The target is the TRAM domain of the ribosomal protein uS12 methylthiotransferase RimO from Polynucleobacter necessarius subsp. necessarius.

Target sequence: AKKIGKRLQVIIDRVDDHGGIGRTIGDAPEIDGLVRVLPANKPSKRYRAGEIIRVTVISSQGHDLIAET

Starting minibinder sequence: SKKRRKRLIKKYKKIIKALKKTIKELEKQVKSPDPKKVRRLQRKMAKLAPGDNHIQVANNAPPDSEDDVQRIIPIYKVTLGMYEERLRKAQQ

Here is the predicted structure of the unmutated complex.
Amino acid sequence: AKKIGKRLQVIIDRVDDHGGIGRTIGDAPEIDGLVRVLPANKPSKRYRAGEIIRVTVISSQGHDLIAET
Amino acid sequence: SKKRRKRLIKKYKKIIKALKKTIKELEKQVKSPDPKKVRRLQRKMAKLAPGDNHIQVANNAPPDSEDDVQRIIPIYKVTLGMYEERLRKAQQ
């Protein structure tokens, strides 16, 4: 519930057809699962493994988070 | 338990099939949305996956414009990936 709207730094572990999949960096101990990051709005931007991005959480269920840049 | 696992597999397959169909229909609606059709698709998904917060978030926006439909589609696509992974784990 309190995770929605949170700004996070996420390191991308892998990329698939639905965007990026990563995990938080630093001091977010309540976030202990994977963060699925929606595709970037810019058509040329693709995430890369190892990239660190800032995202906003848009939905949360259990350990599953969806976020966007 | 075996019974719970079989029920989960059946549930996930049904949700996956519906998500794939719904995404396809939403992609047709991007340019000129029919709000009644989009709302029908949203309701169908909510009934098949009751209590799924990701689907609820996708369905909170009114489906009146190209921008609204364009926001719904990526959330449904990520949610589809989540159910596909759950299905793979349940079938191992």

Every structure and every shift in binding described here was computed, and none was measured.

The first mutant carried V57→G in the binder's helix 3, where the valine rested against target S59. It ranked worse than the parent sequence, meaning the best design so far, which here was the starting design. It could not be placed on the target with confidence. Glycine has no side chain and favors helices poorly, so it may have both removed a contact and loosened the helix.

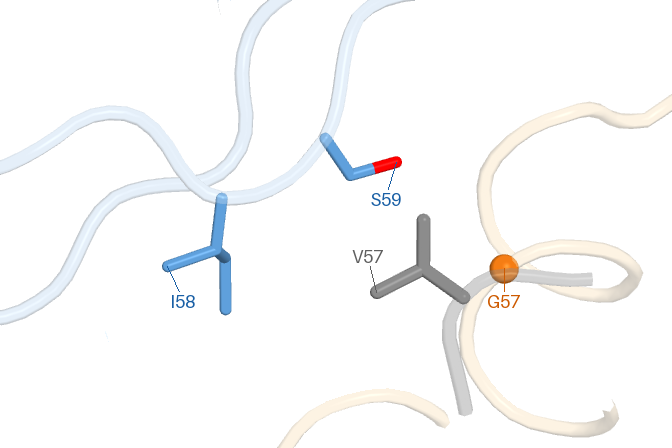
Binder change V57→G beside target I58 and S59, with the old side chain gray, the new one orange and the target's residues blue. These views use one predicted model apiece and draw its polar contacts as dashes; the text goes by what most predictions agree on, which may be fewer bonds.

The next mutant combined D52→P and V57→L. Binder D52, in a loop, only grazed target Q61, while V57 lay against target S59. Predicted binding was weaker, with no reliable arrangement of the complex. Proline may have constrained the loop leading into helix 3, or leucine may have fitted poorly, but their effects could not be separated.

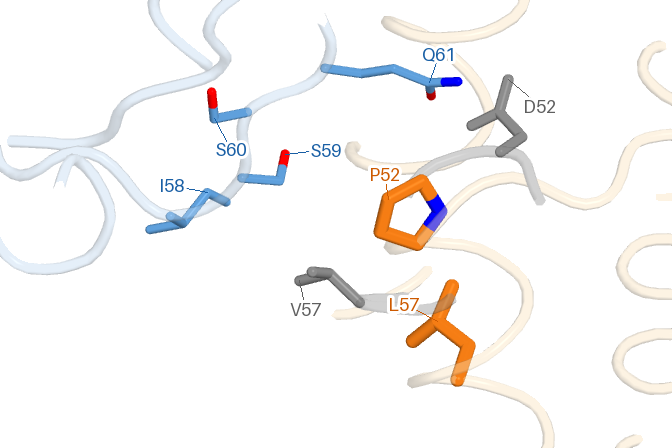
D52→P and V57→L, overlaid on the parent's pose, near target I58, S59, S60 and Q61.

In the binder's helix 4, V78→Y replaced a valine that sat among target H18, R36, L38 and I66. The change was predicted to be damaging, and the mutant's position on the target was uncertain. Tyrosine brings a ring tipped with a hydroxyl, and one possibility is that this polar tip found no partner in a largely nonpolar site.

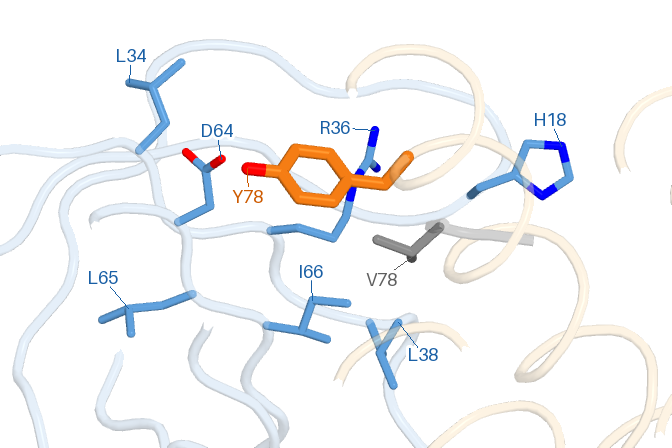
V78→Y among target residues including H18, R36, L38 and I66.

V78→N put a small polar side chain into that same cluster of target H18, R36, L38 and I66. This mutant ranked worse and gave no dependable binding mode. Asparagine is close to valine in size, which suggests that the cost lay in burying an amide against the target's leucine and isoleucine.

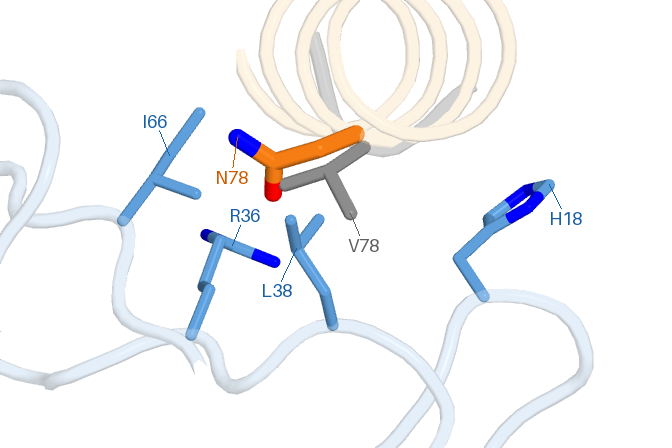
V78→N, overlaid on the parent's pose, with target H18, R36, L38 and I66.

One helical turn along, M82→K altered a binder methionine that lay across target R36, D64 and I66. Predicted binding weakened, and the complex was not confidently modelled. Although lysine is similarly long and might have paired with D64, it would also have brought a positive charge close to R36 and the hydrophobic I66. A neutral chain probably suited this mixed surface better.

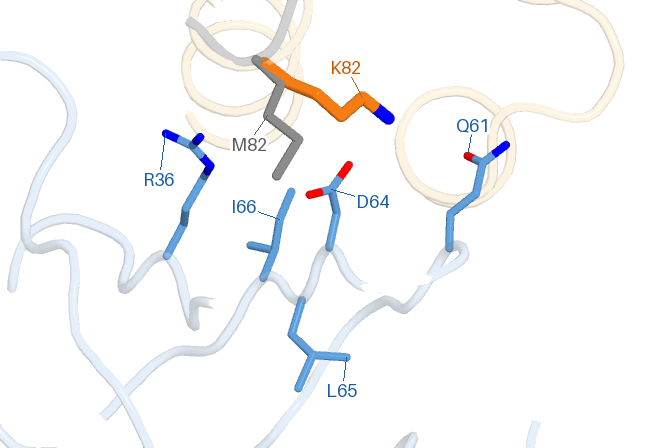
M82→K, overlaid on the parent's pose, with target R36, D64, I66 and their neighbors.

Two binder prolines were exchanged together in P62→G and P74→N. P62, in a loop, had no consistent contact with the target, and P74, in helix 4, just brushed target L38 and P39. The mutant ranked far better and became the parent sequence. G62 still made no consistent contact, whereas N74 settled against target P39. Proline cannot donate a backbone hydrogen bond, so replacing it may have made helix 4 more regular, and glycine may have relaxed the loop. The modest new contact did not clearly account for so large a gain, and neither change was tested alone.

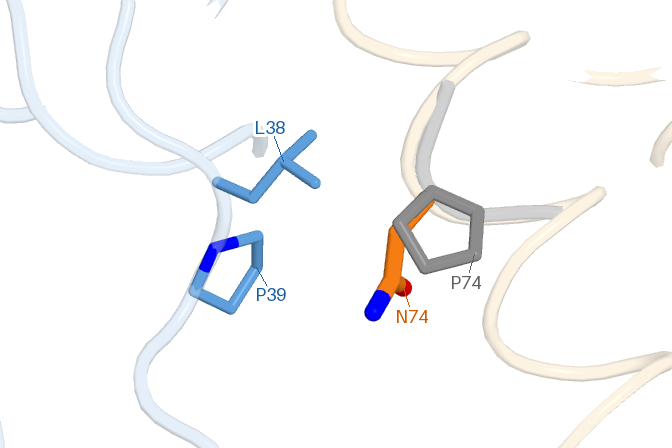
P74→N next to target L38 and P39.

On this new parent, R71→V shortened a helix 4 arginine that formed a salt bridge with target E68. The change was predicted to be severely damaging, leaving no trustworthy placement of the binder. Valine has neither the charge nor the reach to pair with the glutamate, so the salt bridge may have been an important anchor.

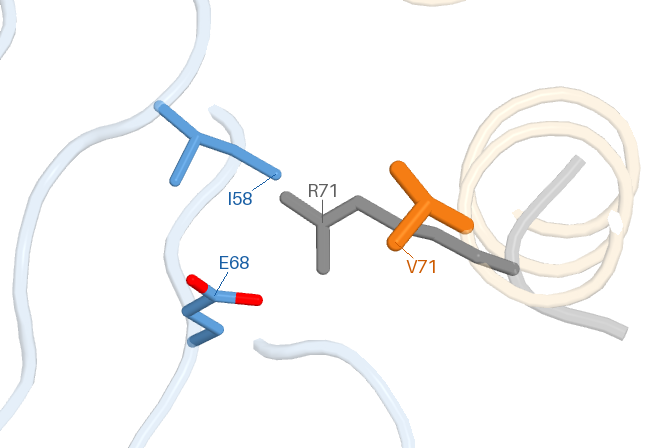
R71→V with target I58 and E68.

Farther along helix 4, E85→G removed a binder glutamate that made only glancing contact with target R36. It ranked worse than the parent sequence. G85 had no steady contact with the target. The glutamate may have offered some electrostatic attraction to R36, and glycine may also have destabilized the helix that carried much of the interface.

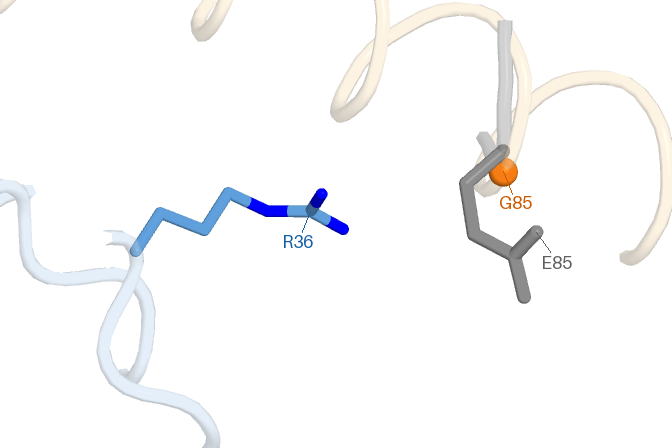
E85→G near target R36.

D52→T and R71→M came as a pair, altering the binder's light touch on target Q61 and its salt bridge to target E68. Predicted binding was much weaker, and no well-defined complex emerged. Methionine keeps much of arginine's length but none of its charge. Loss of the salt bridge would fit the earlier valine result, although the threonine could also have contributed.

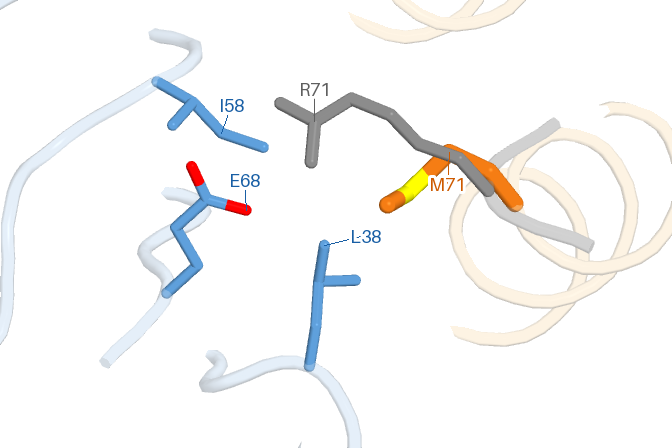
R71→M with target L38, I58 and E68.

D52→E lengthened the binder's acidic loop residue at the fringe of target Q61. This was predicted to be tolerated, ranking about level with the parent sequence, and it was not carried forward. The glutamate, too, only skimmed Q61. Keeping the charge while adding a methylene group apparently mattered little at such a peripheral position.

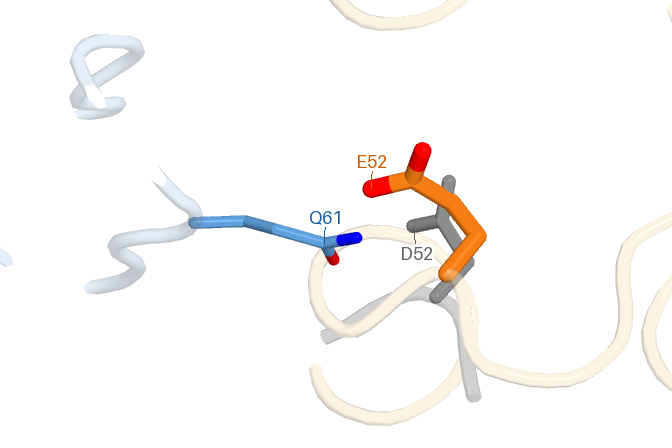
D52→E beside target Q61.

V57→E returned to helix 3, where the binder's valine lay against target I58 and S59 in the current parent. The change was predicted to be advantageous, and the mutant became the parent sequence. E57 touched the same target residues, while binder N53 gained a further hydrogen bond to target Q61. Glutamate favors helices more than valine or glycine does, and it can rest its methylene groups on a surface while leaving its charge in water. It may therefore have seated helix 3 better, though it formed no salt bridge with the target.

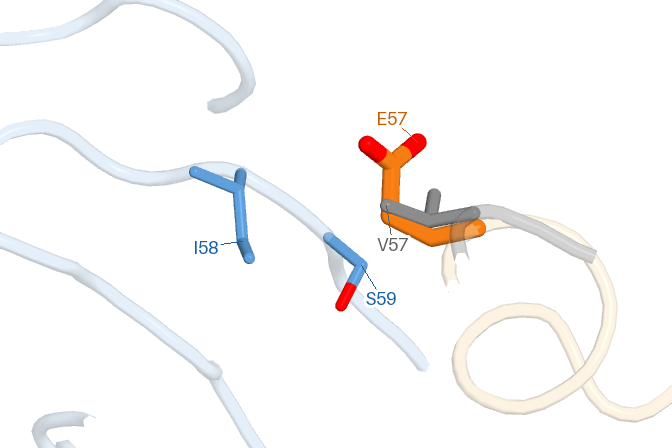
V57→E against target I58 and S59.

The following mutant held R71→T and G81→Q, both in helix 4. Binder R71 was paired with target E68, and G81 made marginal contact with target R36. It ranked far worse, and its docking was uncertain. Threonine, like valine and methionine, could not supply the positive charge at position 71. Glutamine might additionally have crowded R36, but this mutant could not show that.

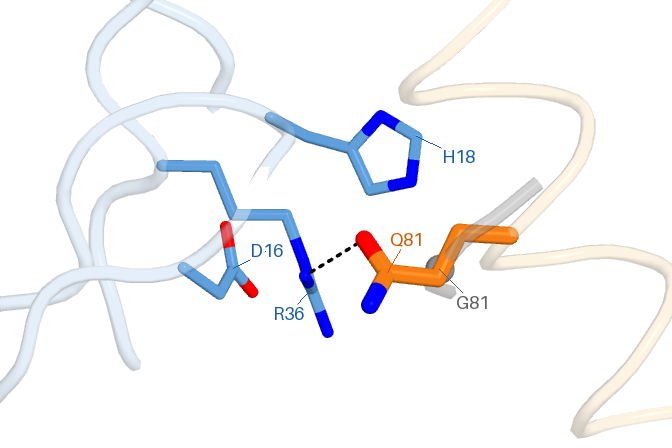
G81→Q near target D16, H18 and R36.

I75→L swapped one isomer for another at a helix 4 position that nestled against target L38 and I58. Predicted binding was weaker. L75 kept the contact with L38 but met target I66 in place of I58, and binder H54 gained a hydrogen bond to the backbone of target D64. Hydrophobicity was essentially unchanged, so shape was the likelier cause: isoleucine, which branches nearer the backbone, may have fitted this patch more closely.

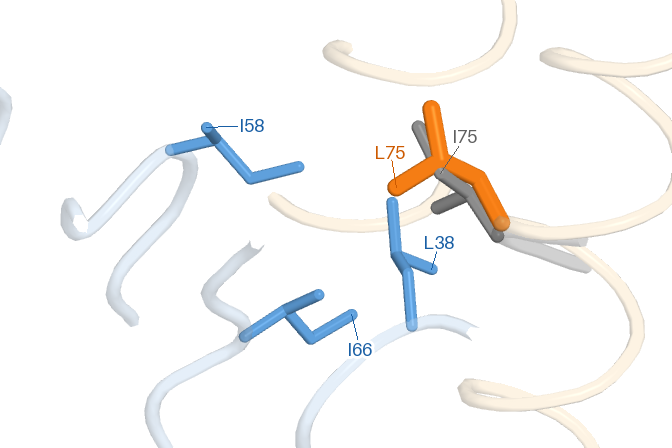
I75→L with target L38, I58 and I66.

M82→K was then combined with R86→T. The binder's methionine covered target R36, D64 and I66, and its arginine formed a salt bridge with target D64. Together the changes were predicted to be highly damaging, with no convincing model of the complex. The lysine had already fared poorly alone in an earlier parent, and it evidently did not make up for the arginine. Both a nonpolar contact and a charge pair were probably disrupted.

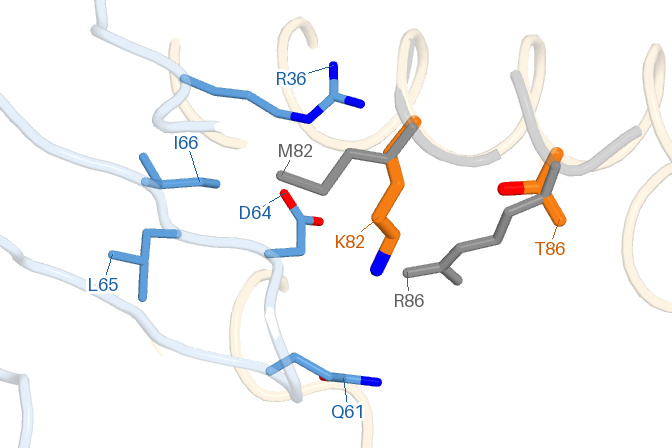
M82→K and R86→T with target R36, D64, I66 and their neighbors.

In helix 3, N53→D was paired with E57→I. Binder N53 hydrogen-bonded to the backbone of target S60 and lay against target Q61, bonding to it through both backbone and side chain. E57 rested on target I58 and S59. The mutant ranked far below the parent sequence and could not be positioned reliably. Aspartate lacks the amide NH₂ that lets asparagine donate hydrogen bonds, and isoleucine restored a valine-like branched residue at position 57. Either or both could have been responsible.

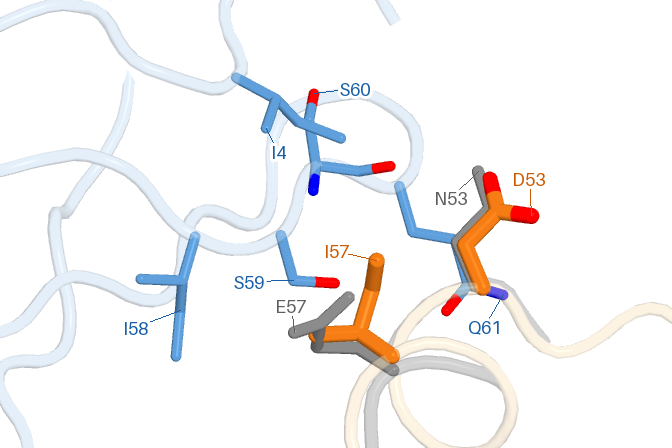
N53→D and E57→I near target I58, S59, S60 and Q61.

R86→L changed only the helix 4 arginine that paired with target D64. Predicted binding became weaker. L86 made no lasting contact with the target, and the effects spread to the binder's other contact patch. There, G51 lost its backbone hydrogen bond to target Q61, N53 lost its side-chain bond to Q61, and H54 drew away from target L65, although D52 gained a hydrogen bond to Q61. The salt bridge may thus have helped to set the orientation of the whole binder.

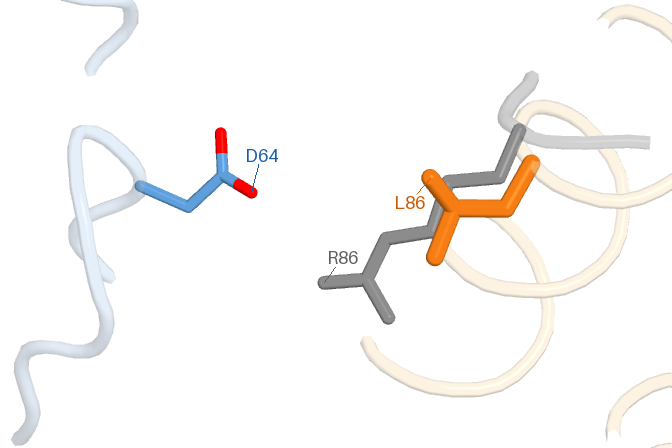
R86→L beside target D64.

Another helix 4 mutant carried R71→K and K77→I, at the salt bridge to target E68 and at a lysine lying against target H18. It ranked much worse. Yet K71 still paired with E68, and I77 still touched H18, so the contacts did not explain the drop. Lysine may be a poor substitute for arginine's broad guanidinium group, or position 77 may need its positive charge. A retained contact did not guarantee an equally good design.

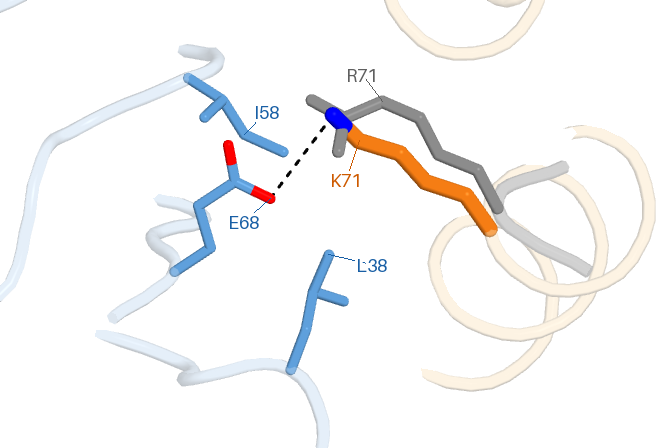
R71→K with target L38, I58 and E68.

V78→F enlarged the binder valine that, in this parent, touched target H18, R36 and I66. The mutant ranked better and took over as the parent sequence. The ring kept those contacts and also reached target G19, V37 and L38. Binder K77 gained a salt bridge to target D17, N74 came against target H18, and H54 hydrogen-bonded to the backbone of target D64, while I75 lost contact with target I58. Phenylalanine probably filled a hollow that valine had left partly empty. The poorer results with asparagine and tyrosine would fit a site that disfavors polar groups, but both were tested in the starting design, so the hydroxyl may not be the whole difference between the two rings.

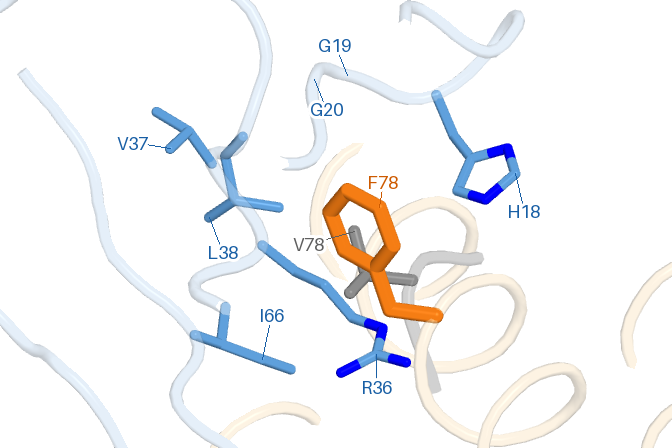
V78→F among target H18, G19, R36, V37, L38 and I66.

M82→L and R86→E altered the binder methionine lying on target R36, D64 and I66 and the arginine paired with D64. Predicted binding was far weaker, and the binder had no well-supported position. Glutamate would have set one negative charge opposite another, probably turning attraction to D64 into repulsion. Whether leucine alone could serve at position 82 remained unknown.

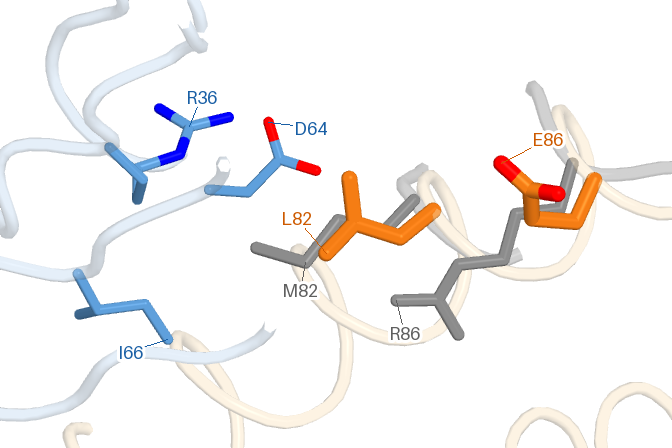
M82→L and R86→E with target R36, D64 and I66.

The best design overall was the V78→F mutant, which also carried V57→E, P62→G and P74→N. It ranked far better than the starting design, and its interface was predicted with confidence.

Final sequence: SKKRRKRLIKKYKKIIKALKKTIKELEKQVKSPDPKKVRRLQRKMAKLAPGDNHIQEANNAGPDSEDDVQRIINIYKFTLGMYEERLRKAQQ

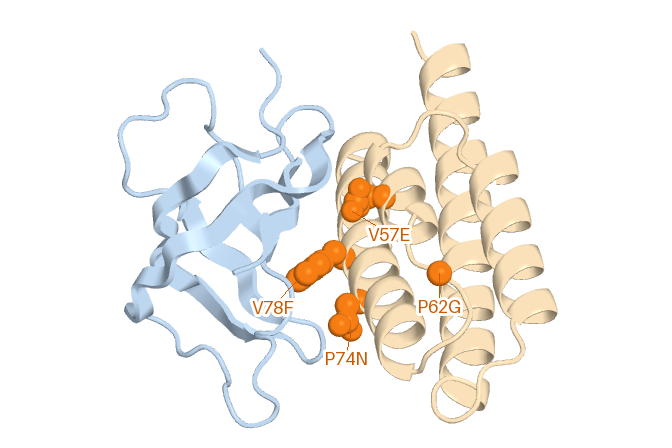
The whole final complex, with the target pale blue, the binder pale orange and the side chains that differ from the start shown as orange spheres.

For this target, the predictions favor a nonpolar core on the binder's helix 4, flanked by charge pairs. The core is best served by phenylalanine at 78, reaching target H18, G19, R36, V37, L38 and I66, by isoleucine at 75 against target L38, and by methionine at 82 across target R36, D64 and I66. On either side, the predictions favor arginine at binder positions 71 and 86, facing target E68 and D64. Binder K77, paired with target D17, appears worth keeping, though it was never changed alone.

The second patch calls for hydrogen bonding to target S59, S60, Q61 and D64, supplied by the binder's G51 backbone, N53 and H54. Support for these comes mainly from the modelled contacts, since G51 and H54 were never varied and N53 changed only alongside another residue. Glutamate is favored at binder position 57, either acidic residue serves at 52, and G62 with N74 is preferred as a pair over the original prolines. The predictions argue against glycine at helical positions 57 and 85, polar groups at 78, leucine at 75, lysine at 82, and removing the positive charge at 71 or 86.